The binding site on YiiD, a putative thioesterase from Mucilaginibacter, poses a mixed chemical problem. Its strands and an adjoining loop place hydrophobic side chains beside polar backbone groups and charges of both signs, so a partner has to cover nonpolar surface without leaving polar atoms unsatisfied. Every structure and outcome described here was computed, and none was measured in an assay.

Target sequence: MLVSARVLKWLLRFYPPLFFQRIWTVKICHDFTGITLKISKSVFNTNYNHSIFGGTIFSAADICYPVLFHQIFSNKGYSVAVWSRSAEIHFIKKITNKVVFSVNLSAEQIQEVEVQLNQSGKFIRYYPIVICNMIGEVCADLKCEVYIRDLTFTKPDSE

Starting sequence of the 65-residue minibinder: SPELRYKAIKQAYEAYGIPPEETTDMMDNGDTSFSTDKYDVYKSKDGDLILVVDKDTGQVVNVIQ

Backbone model:
């Protein structure tokens, strides 16, 4: 077990790369199946056209799935390494004010990962993130390629 | 499709606490003018709730409350 959702929320709020980009963790579900982030407009994250830097949008999005999967599988008793292997982002509409977005994992998605970890000790998949402005216009979409590896995996014996 | 609609209603309830009857009303009677070729965007009548669903998978990909 690593930390509770409440402790993790506060750790992410004060983590300097997120803090100085004004990326705020609004909520983490107690079972780590969801996270909600806010990006506030600030002099620290806007360009001369008064829109939020694309890199800040990416930074907020990129941490979501790895953080959730790491906590979920650590709480299940796995020793895992989890990171973003690659990502694709499309900037559709510039973001000129705060945004709030959420990422969630279903029981089916978690089970799919667990089955593969038990079979081969690793899992790789693209997961979606969509960021809207506060009136509902889609501003960015992402495909995040998440890599998960069971650090203690041994191939099952033949029966 | 009806299967993807049901999936989205279920996920909105389980992940975000949105009652199925409210999601159904948003889908049937809400503002959908912000929908794109990839995403259905449902806004409640009072504008307090926005639900974004992937058209191809039925996955709820964002909620704004």
């Amino acid at each position: 077990m690593l930390v509770s959702a409440r402790v993790l929320k506060w750790l992410l709020r004060f983590y300097p790369p997120l803090f100085f980009q004004r990326i705020w963790t609004v909520k983490i579900c107690h079972d780590f199946t969801g996270i909600t982030l806010k990006i506030s407009k600030s002099v620290f994250n806007t360009n001369y056209n008064h829109s939020i830097f694309g890199g800040t949008i990416f930074s907020a999005a990129d941490i979501c799935y790895p953080v959730l999967f790491h906590q979920i599988f650590s709480n299940k008793g796995y020793s895992v390494a989890v990171w973003s292997r690659s990502a694709e982002i499309h900037f559709i509409k510039k973001i000129t004010n705060k945004v709030v977005f959420s990422v969630n994992l279903s029981a089916e998605q978690i089970q799919e990962v667990e089955v593969q970890l038990n079979q081969s000790g690793k899992f790789i998949r693209y997961y979606p993130i969509v960021i809207c402005n506060m009136i509902g216009e889609v501003c960015a979409d992402l495909k995040c390629e998440v890599y998960i590896r069971d650090l203690t995996f041994t191939k099952p014996d033949s029966e | 499709s009806p299967e993807l609609r049901y999936k989205a209603i279920k996920q909105a309830y389980e992940a975000y606490g949105i009652p199925p009857e409210e999601t159904t009303d948003m889908m049937d009677n809400g503002d959908t003018s912000f929908s794109t070729d990839k995403y259905d965007v449902y806004k409640s009548k009072d504008g307090d709730l926005i639900l974004v669903v992937d058209k191809d998978t039925g996955q709820v990909v964002n909620v704004i409350q």

In the starting model, the binder's three strands and a loop lay against the target around V130 and from M134 to D141, while its first helix reached target N104. All substitutions were made in the binder, each variant being built on the best design so far and compared with it.

The first variant combined Q to E at position 59 with N to E at position 62. It showed a large predicted loss, with no reliable bound structure. Loop residue Q59 had only grazed the target, but N62, in the third strand, had rested on target F101 and hydrogen-bonded to the backbone of S102 and V130. An amide both donates and accepts hydrogen bonds, whereas glutamate only accepts and is costly to bury, which may explain the loss.

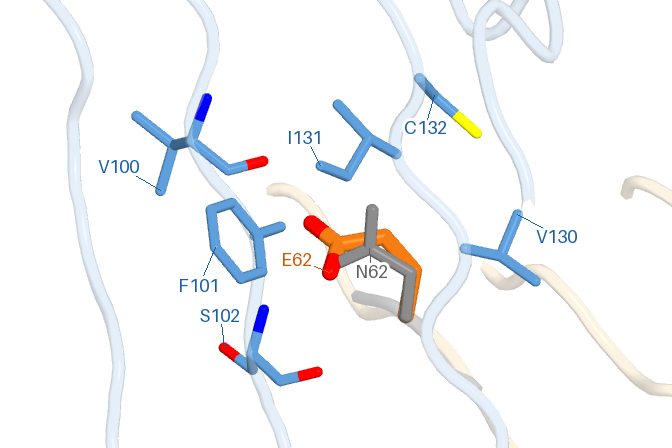
N to E at position 62, overlaid on the earlier design's pose near target F101, S102 and V130, with the old side chain gray, the new one orange and target residues blue. Only one of the repeated predictions is pictured each time, with dashes for its possible hydrogen bonds; the discussion ignores those that don't recur across predictions.

With Q to S at position 59 and I to Y at position 64, the binder underperformed in silico and could not be placed with confidence. I64, in the third strand, had lain against target M134. A larger, more polar ring may have fitted poorly there, although the serine could also have contributed.

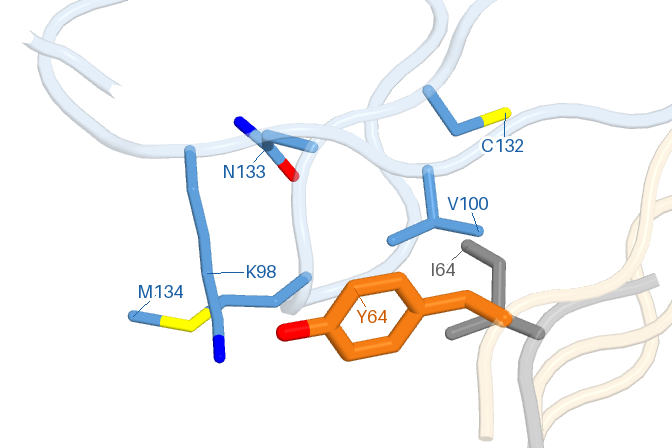
I to Y at position 64, with target C132, N133 and M134.

In the first helix, A to V at position 15 and Y to M at position 16 were predicted to be severely damaging, leaving the binding mode unresolved. Both original residues had touched target N104, and Y16 had also hydrogen-bonded to it and contacted S102. Methionine lacks the tyrosine hydroxyl and valine is a poorer helix former than alanine, so either might have been responsible.

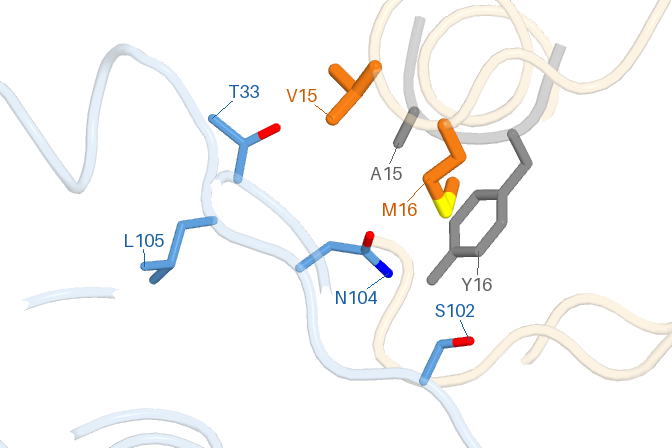
Y to M at position 16 and A to V at position 15, with target S102 and N104.

A variant carrying F to N at position 34 and V to L at position 61 came out ahead in the prediction. Loop residue F34 had simply leaned on target I135, G136 and E137; asparagine stayed against the latter two and hydrogen-bonded to the I135 backbone. In the third strand, leucine kept valine's contact with target V130 and extended to P128. The pair plausibly matched a polar group to exposed backbone and a longer hydrocarbon to a nonpolar patch. Both were carried forward.

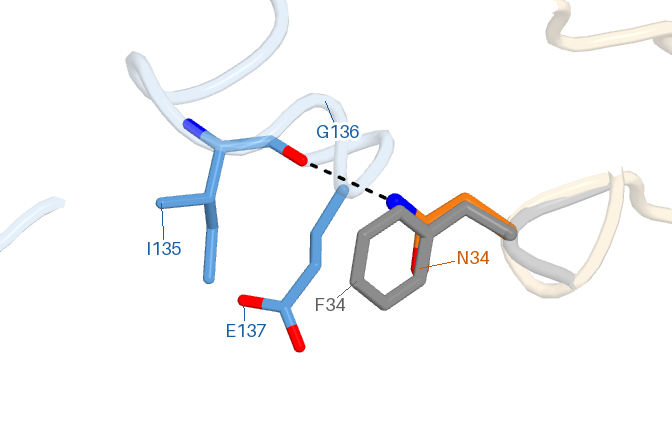
F to N at position 34, with target I135, G136 and E137.

Predicted affinity was much lower after A to N at position 15, K to H at position 38 and V to G at position 52. N15 found new hydrogen bonds to target K27, T33 and N104. However, loop residue 38 lost its salt bridge to target D141, binder Y39 also let go of D141, and glycine gave up a light second-strand contact with target V130 and C132. The additions at the helix apparently could not compensate.

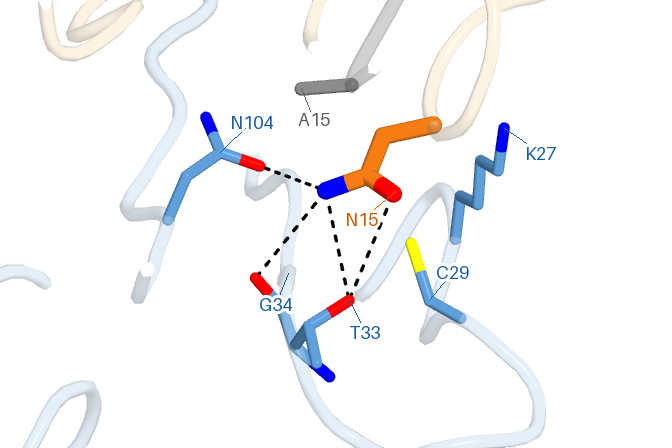
A to N at position 15, with target K27, C29, T33 and N104.

Pairing V to N at position 41 with N to W at position 62 left the binder far behind in the prediction, without a credible complex. V41, in the first strand, had only brushed target G136 and V138. Tryptophan probably could not fit where the small amide of N62 had bonded to the target backbone.

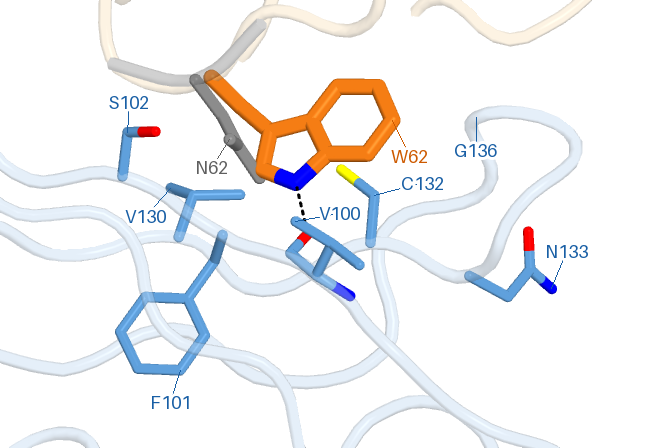
N to W at position 62, with target F101, S102 and V130.

Three substitutions, K to R at position 38, Y to F at position 39 and N to Q at position 62, together gave a predicted gain. Arginine preserved the salt bridge to target D141, hydrogen-bonded to the L142 backbone and lay against K143, despite their like charges. F39, in the first strand, stayed on target V130 and D141 but gave up tyrosine's hydrogen bond to D141 and its contact with V138. Glutamine kept both backbone hydrogen bonds while packing more broadly, across target F101, S102 and V130.

Elsewhere, binder N34 gained a bond to the target's G136 backbone and binder Q59 bonded to N104 and Q109, while the first helix packed less closely. Longer side chains with the same key chemistry may have helped, though none was tested alone. All three were retained.

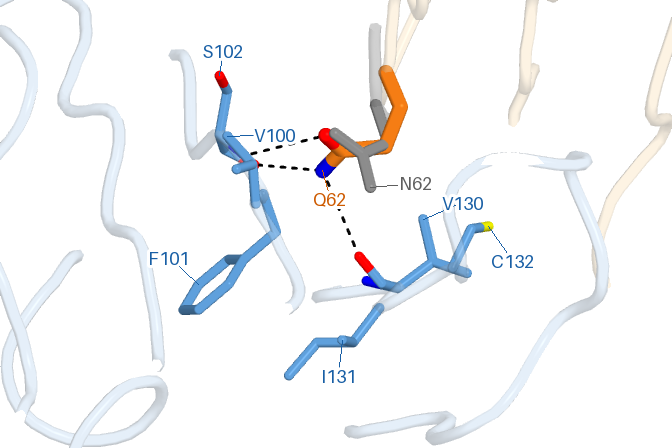
N to Q at position 62, with target F101, S102 and V130.

The variant with P to K at position 20, E to K at position 22 and D to E at position 54 outperformed the best design so far in silico and replaced it. In the second strand, E54 settled onto target P128, which the shorter aspartate had scarcely reached. Positions 20 and 22, in the second helix, had no lasting target contact before or after, so any contribution from them was not explained by the interface.

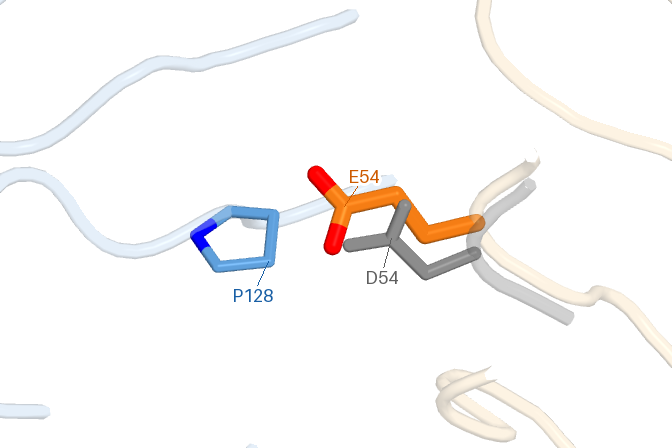
D to E at position 54, with target P128.

A large predicted loss followed E to W at position 54, L to V at position 61 and Q to A at position 62. W54 still met target P128, and V61 still met P128 and V130. Alanine, however, forfeited the backbone hydrogen bonds and nearly all the packing of Q62, making it the likeliest cause. Binder K43 also lost its bond to the target's I135 backbone.

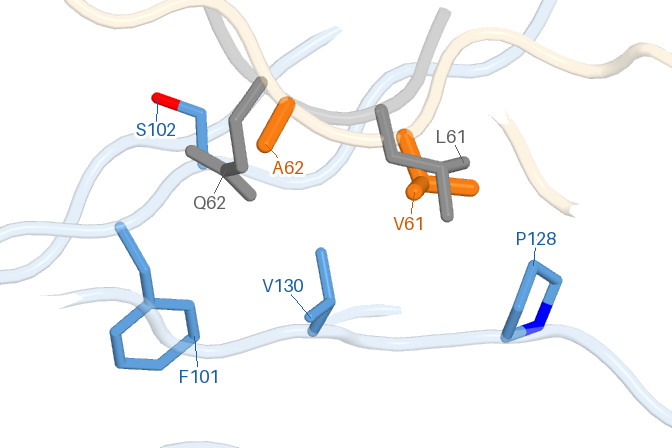
L to V at position 61 and Q to A at position 62, with target F101, S102, P128 and V130.

In the first strand, V to I at position 41 and K to A at position 43 were predicted to be damaging. Isoleucine remained only loosely in touch with the target, while alanine removed lysine's hydrogen bond to the I135 backbone. Binder Q62 also shifted its bonding from the backbone of target S102 to that of V100. Losing a donor at the target loop was a plausible cost.

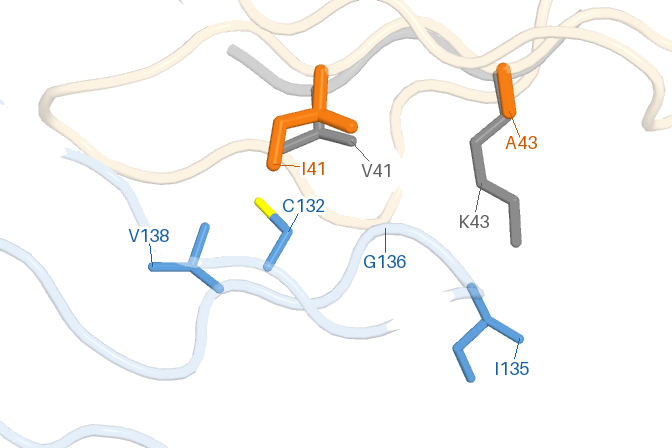
V to I at position 41 and K to A at position 43, with target C132, I135, G136 and V138.

Combining F to P at position 39, E to Y at position 54 and I to M at position 64 lowered predicted affinity sharply, and no dependable arrangement emerged. E54 had rested on target P128, and I64 by then only skimmed the target loop. Proline was the chief suspect, since it removed the ring covering target V130 and D141 and tends to disrupt strands.

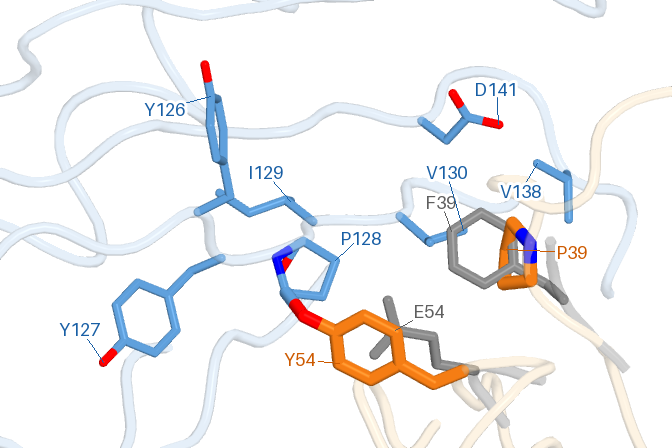
F to P at position 39 and E to Y at position 54, with target P128, V130 and D141.

The binder underperformed badly in silico with R to Q at position 38, L to Q at position 61 and Q to E at position 62, and its placement was uncertain. These substitutions removed the charge paired with target D141, made the residue facing P128 and V130 polar, and replaced a backbone-binding amide with an acid. Any of them could have been costly.

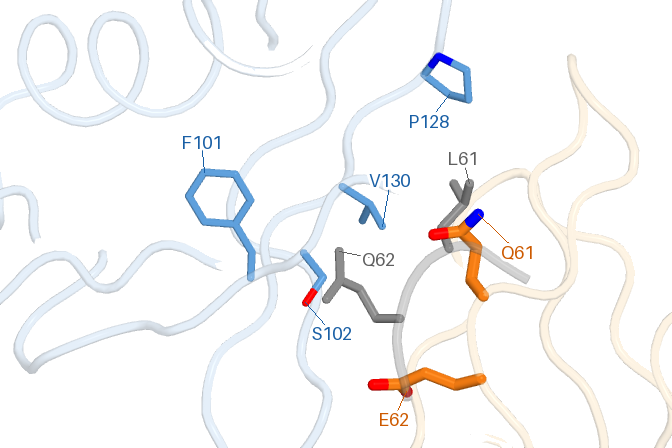
Q to E at position 62 and L to Q at position 61, overlaid on the earlier design's pose near target F101, S102, P128 and V130.

R to H at position 38, F to I at position 39 and V to S at position 41 came out far behind in the prediction. Histidine, usually uncharged, offered target D141 only a hydrogen bond in place of a salt bridge. I39 touched target V130 and V138 but left D141, and S41 made no stable contact. Binder N34 also lost both bonds to the target loop, suggesting a wider loosening that new packing on target C132 and N104 did not offset.

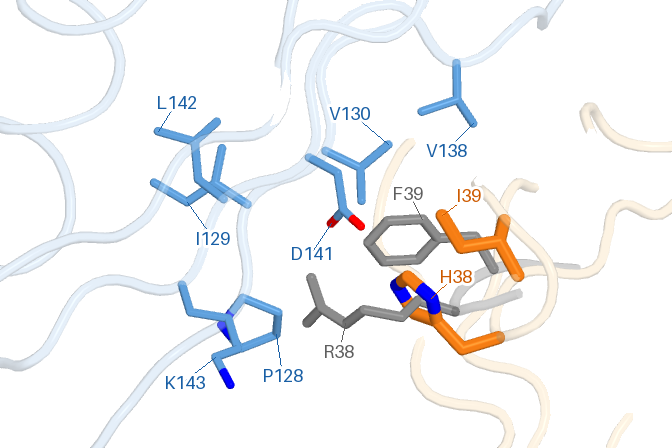
R to H at position 38 and F to I at position 39, with target V130, V138, D141 and K143.

N to F at position 34, R to K at position 38 and E to D at position 54 produced a large predicted loss and no trustworthy complex. Each restored a starting residue, removing the amide that bonded to the target's I135 and G136 backbone and shortening the side chains at D141 and P128. This agreed with the earlier gains without showing which substitution mattered most.

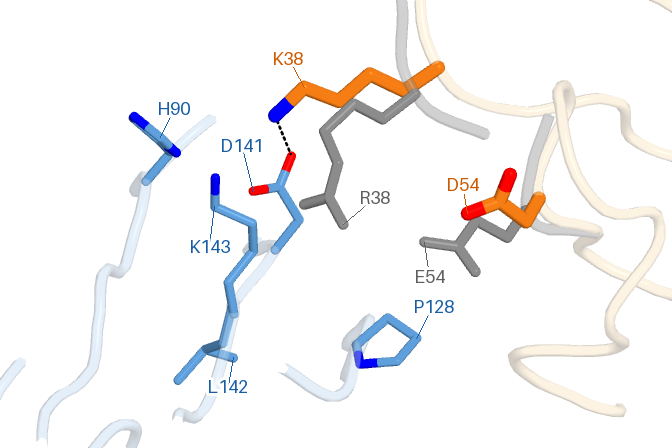
R to K at position 38 and E to D at position 54, with target P128, D141 and K143.

Predicted affinity was far lower with F to R at position 39, V to H at position 41 and L to M at position 61, and the binder found no convincing position. Although target D141 was nearby, arginine was probably a poor replacement for a ring that also covered V130. Histidine added bulk near target G136 and V138, and methionine put a more flexible chain at P128 and V130.

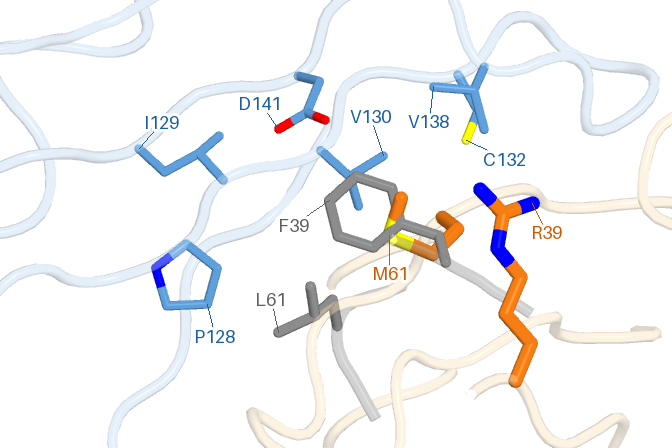
F to R at position 39 and L to M at position 61, overlaid on the earlier design's pose near target P128, V130 and D141.

Together, R to H at position 38, Q to N at position 59 and L to F at position 61 were predicted to be strongly damaging. N59 kept the hydrogen bond to target Q109, and F61 added packing on I129 and a backbone-to-backbone bond with S102. Yet H38 made no persistent contact, binder F39 left target D141, and binder V52 left V130. As in the other histidine variants, the missing salt bridge seemed to outweigh new contacts.

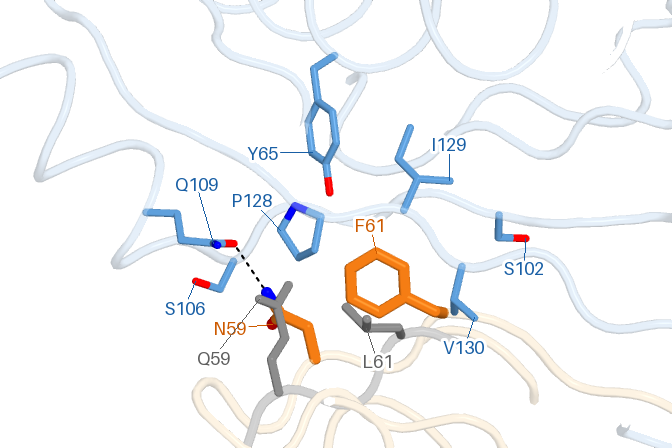
L to F at position 61 and Q to N at position 59, with target S102, Q109, P128, I129 and V130.

With K to D at position 43, L to I at position 61 and Q to V at position 62, the binder underperformed heavily in silico and lacked a well-defined bound state. Neither aspartate nor valine could supply the side-chain donors that had reached the target backbone at I135 and around S102 and V130, a likelier explanation than the conservative isoleucine.

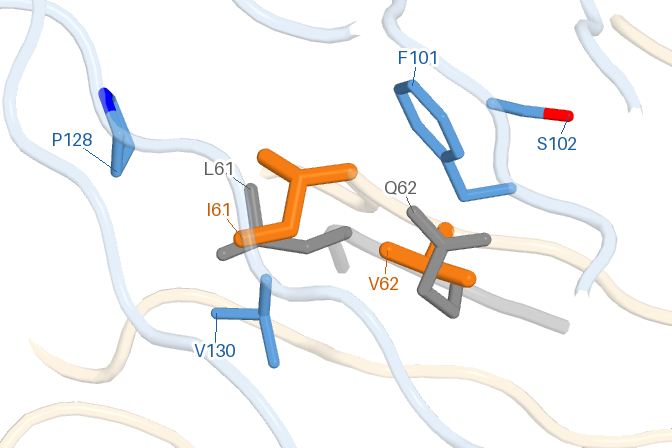
Q to V at position 62 and L to I at position 61, with target F101, S102, P128 and V130.

The best design overall came out far ahead of the start in the prediction, with a confidently modelled interface. It carried K20, K22, N34, R38, F39, E54, L61 and Q62.

Final sequence: SPELRYKAIKQAYEAYGIPKEKTTDMMDNGDTSNSTDRFDVYKSKDGDLILVVEKDTGQVLQVIQ

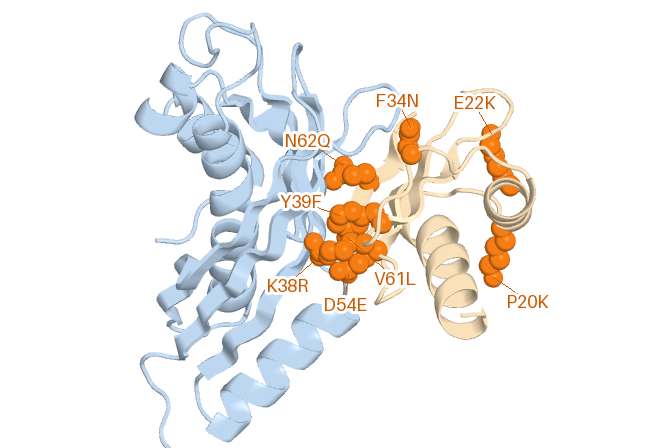
The final complex, with the target pale blue, the binder pale orange and side chains differing from the start as orange spheres.

Because substitutions always came in groups, the preferences at single positions remained inferences. The predictions favored hydrogen bonding to the target's exposed backbone: an amide at binder position 62, glutamine in the best design, for S102 and V130, asparagine at 34 for I135 and G136, and lysine at 43 for I135. They also favored a positive charge at 38, preferably arginine, against target D141. Between these polar anchors, binder F39, V52 and L61 covered target V130, L61 and E54 reached P128, and I50 lay on I135 and G136. At the margins, binder Y16 and Q59 bonded to target N104 and Q109.

The predictions disfavored variants with acidic or hydrophobic residues at 62, histidine or glutamine at 38, a nonaromatic residue at 39, or no donor at 43. Extra contacts elsewhere did not make up for losing the salt bridge or the backbone hydrogen bonds.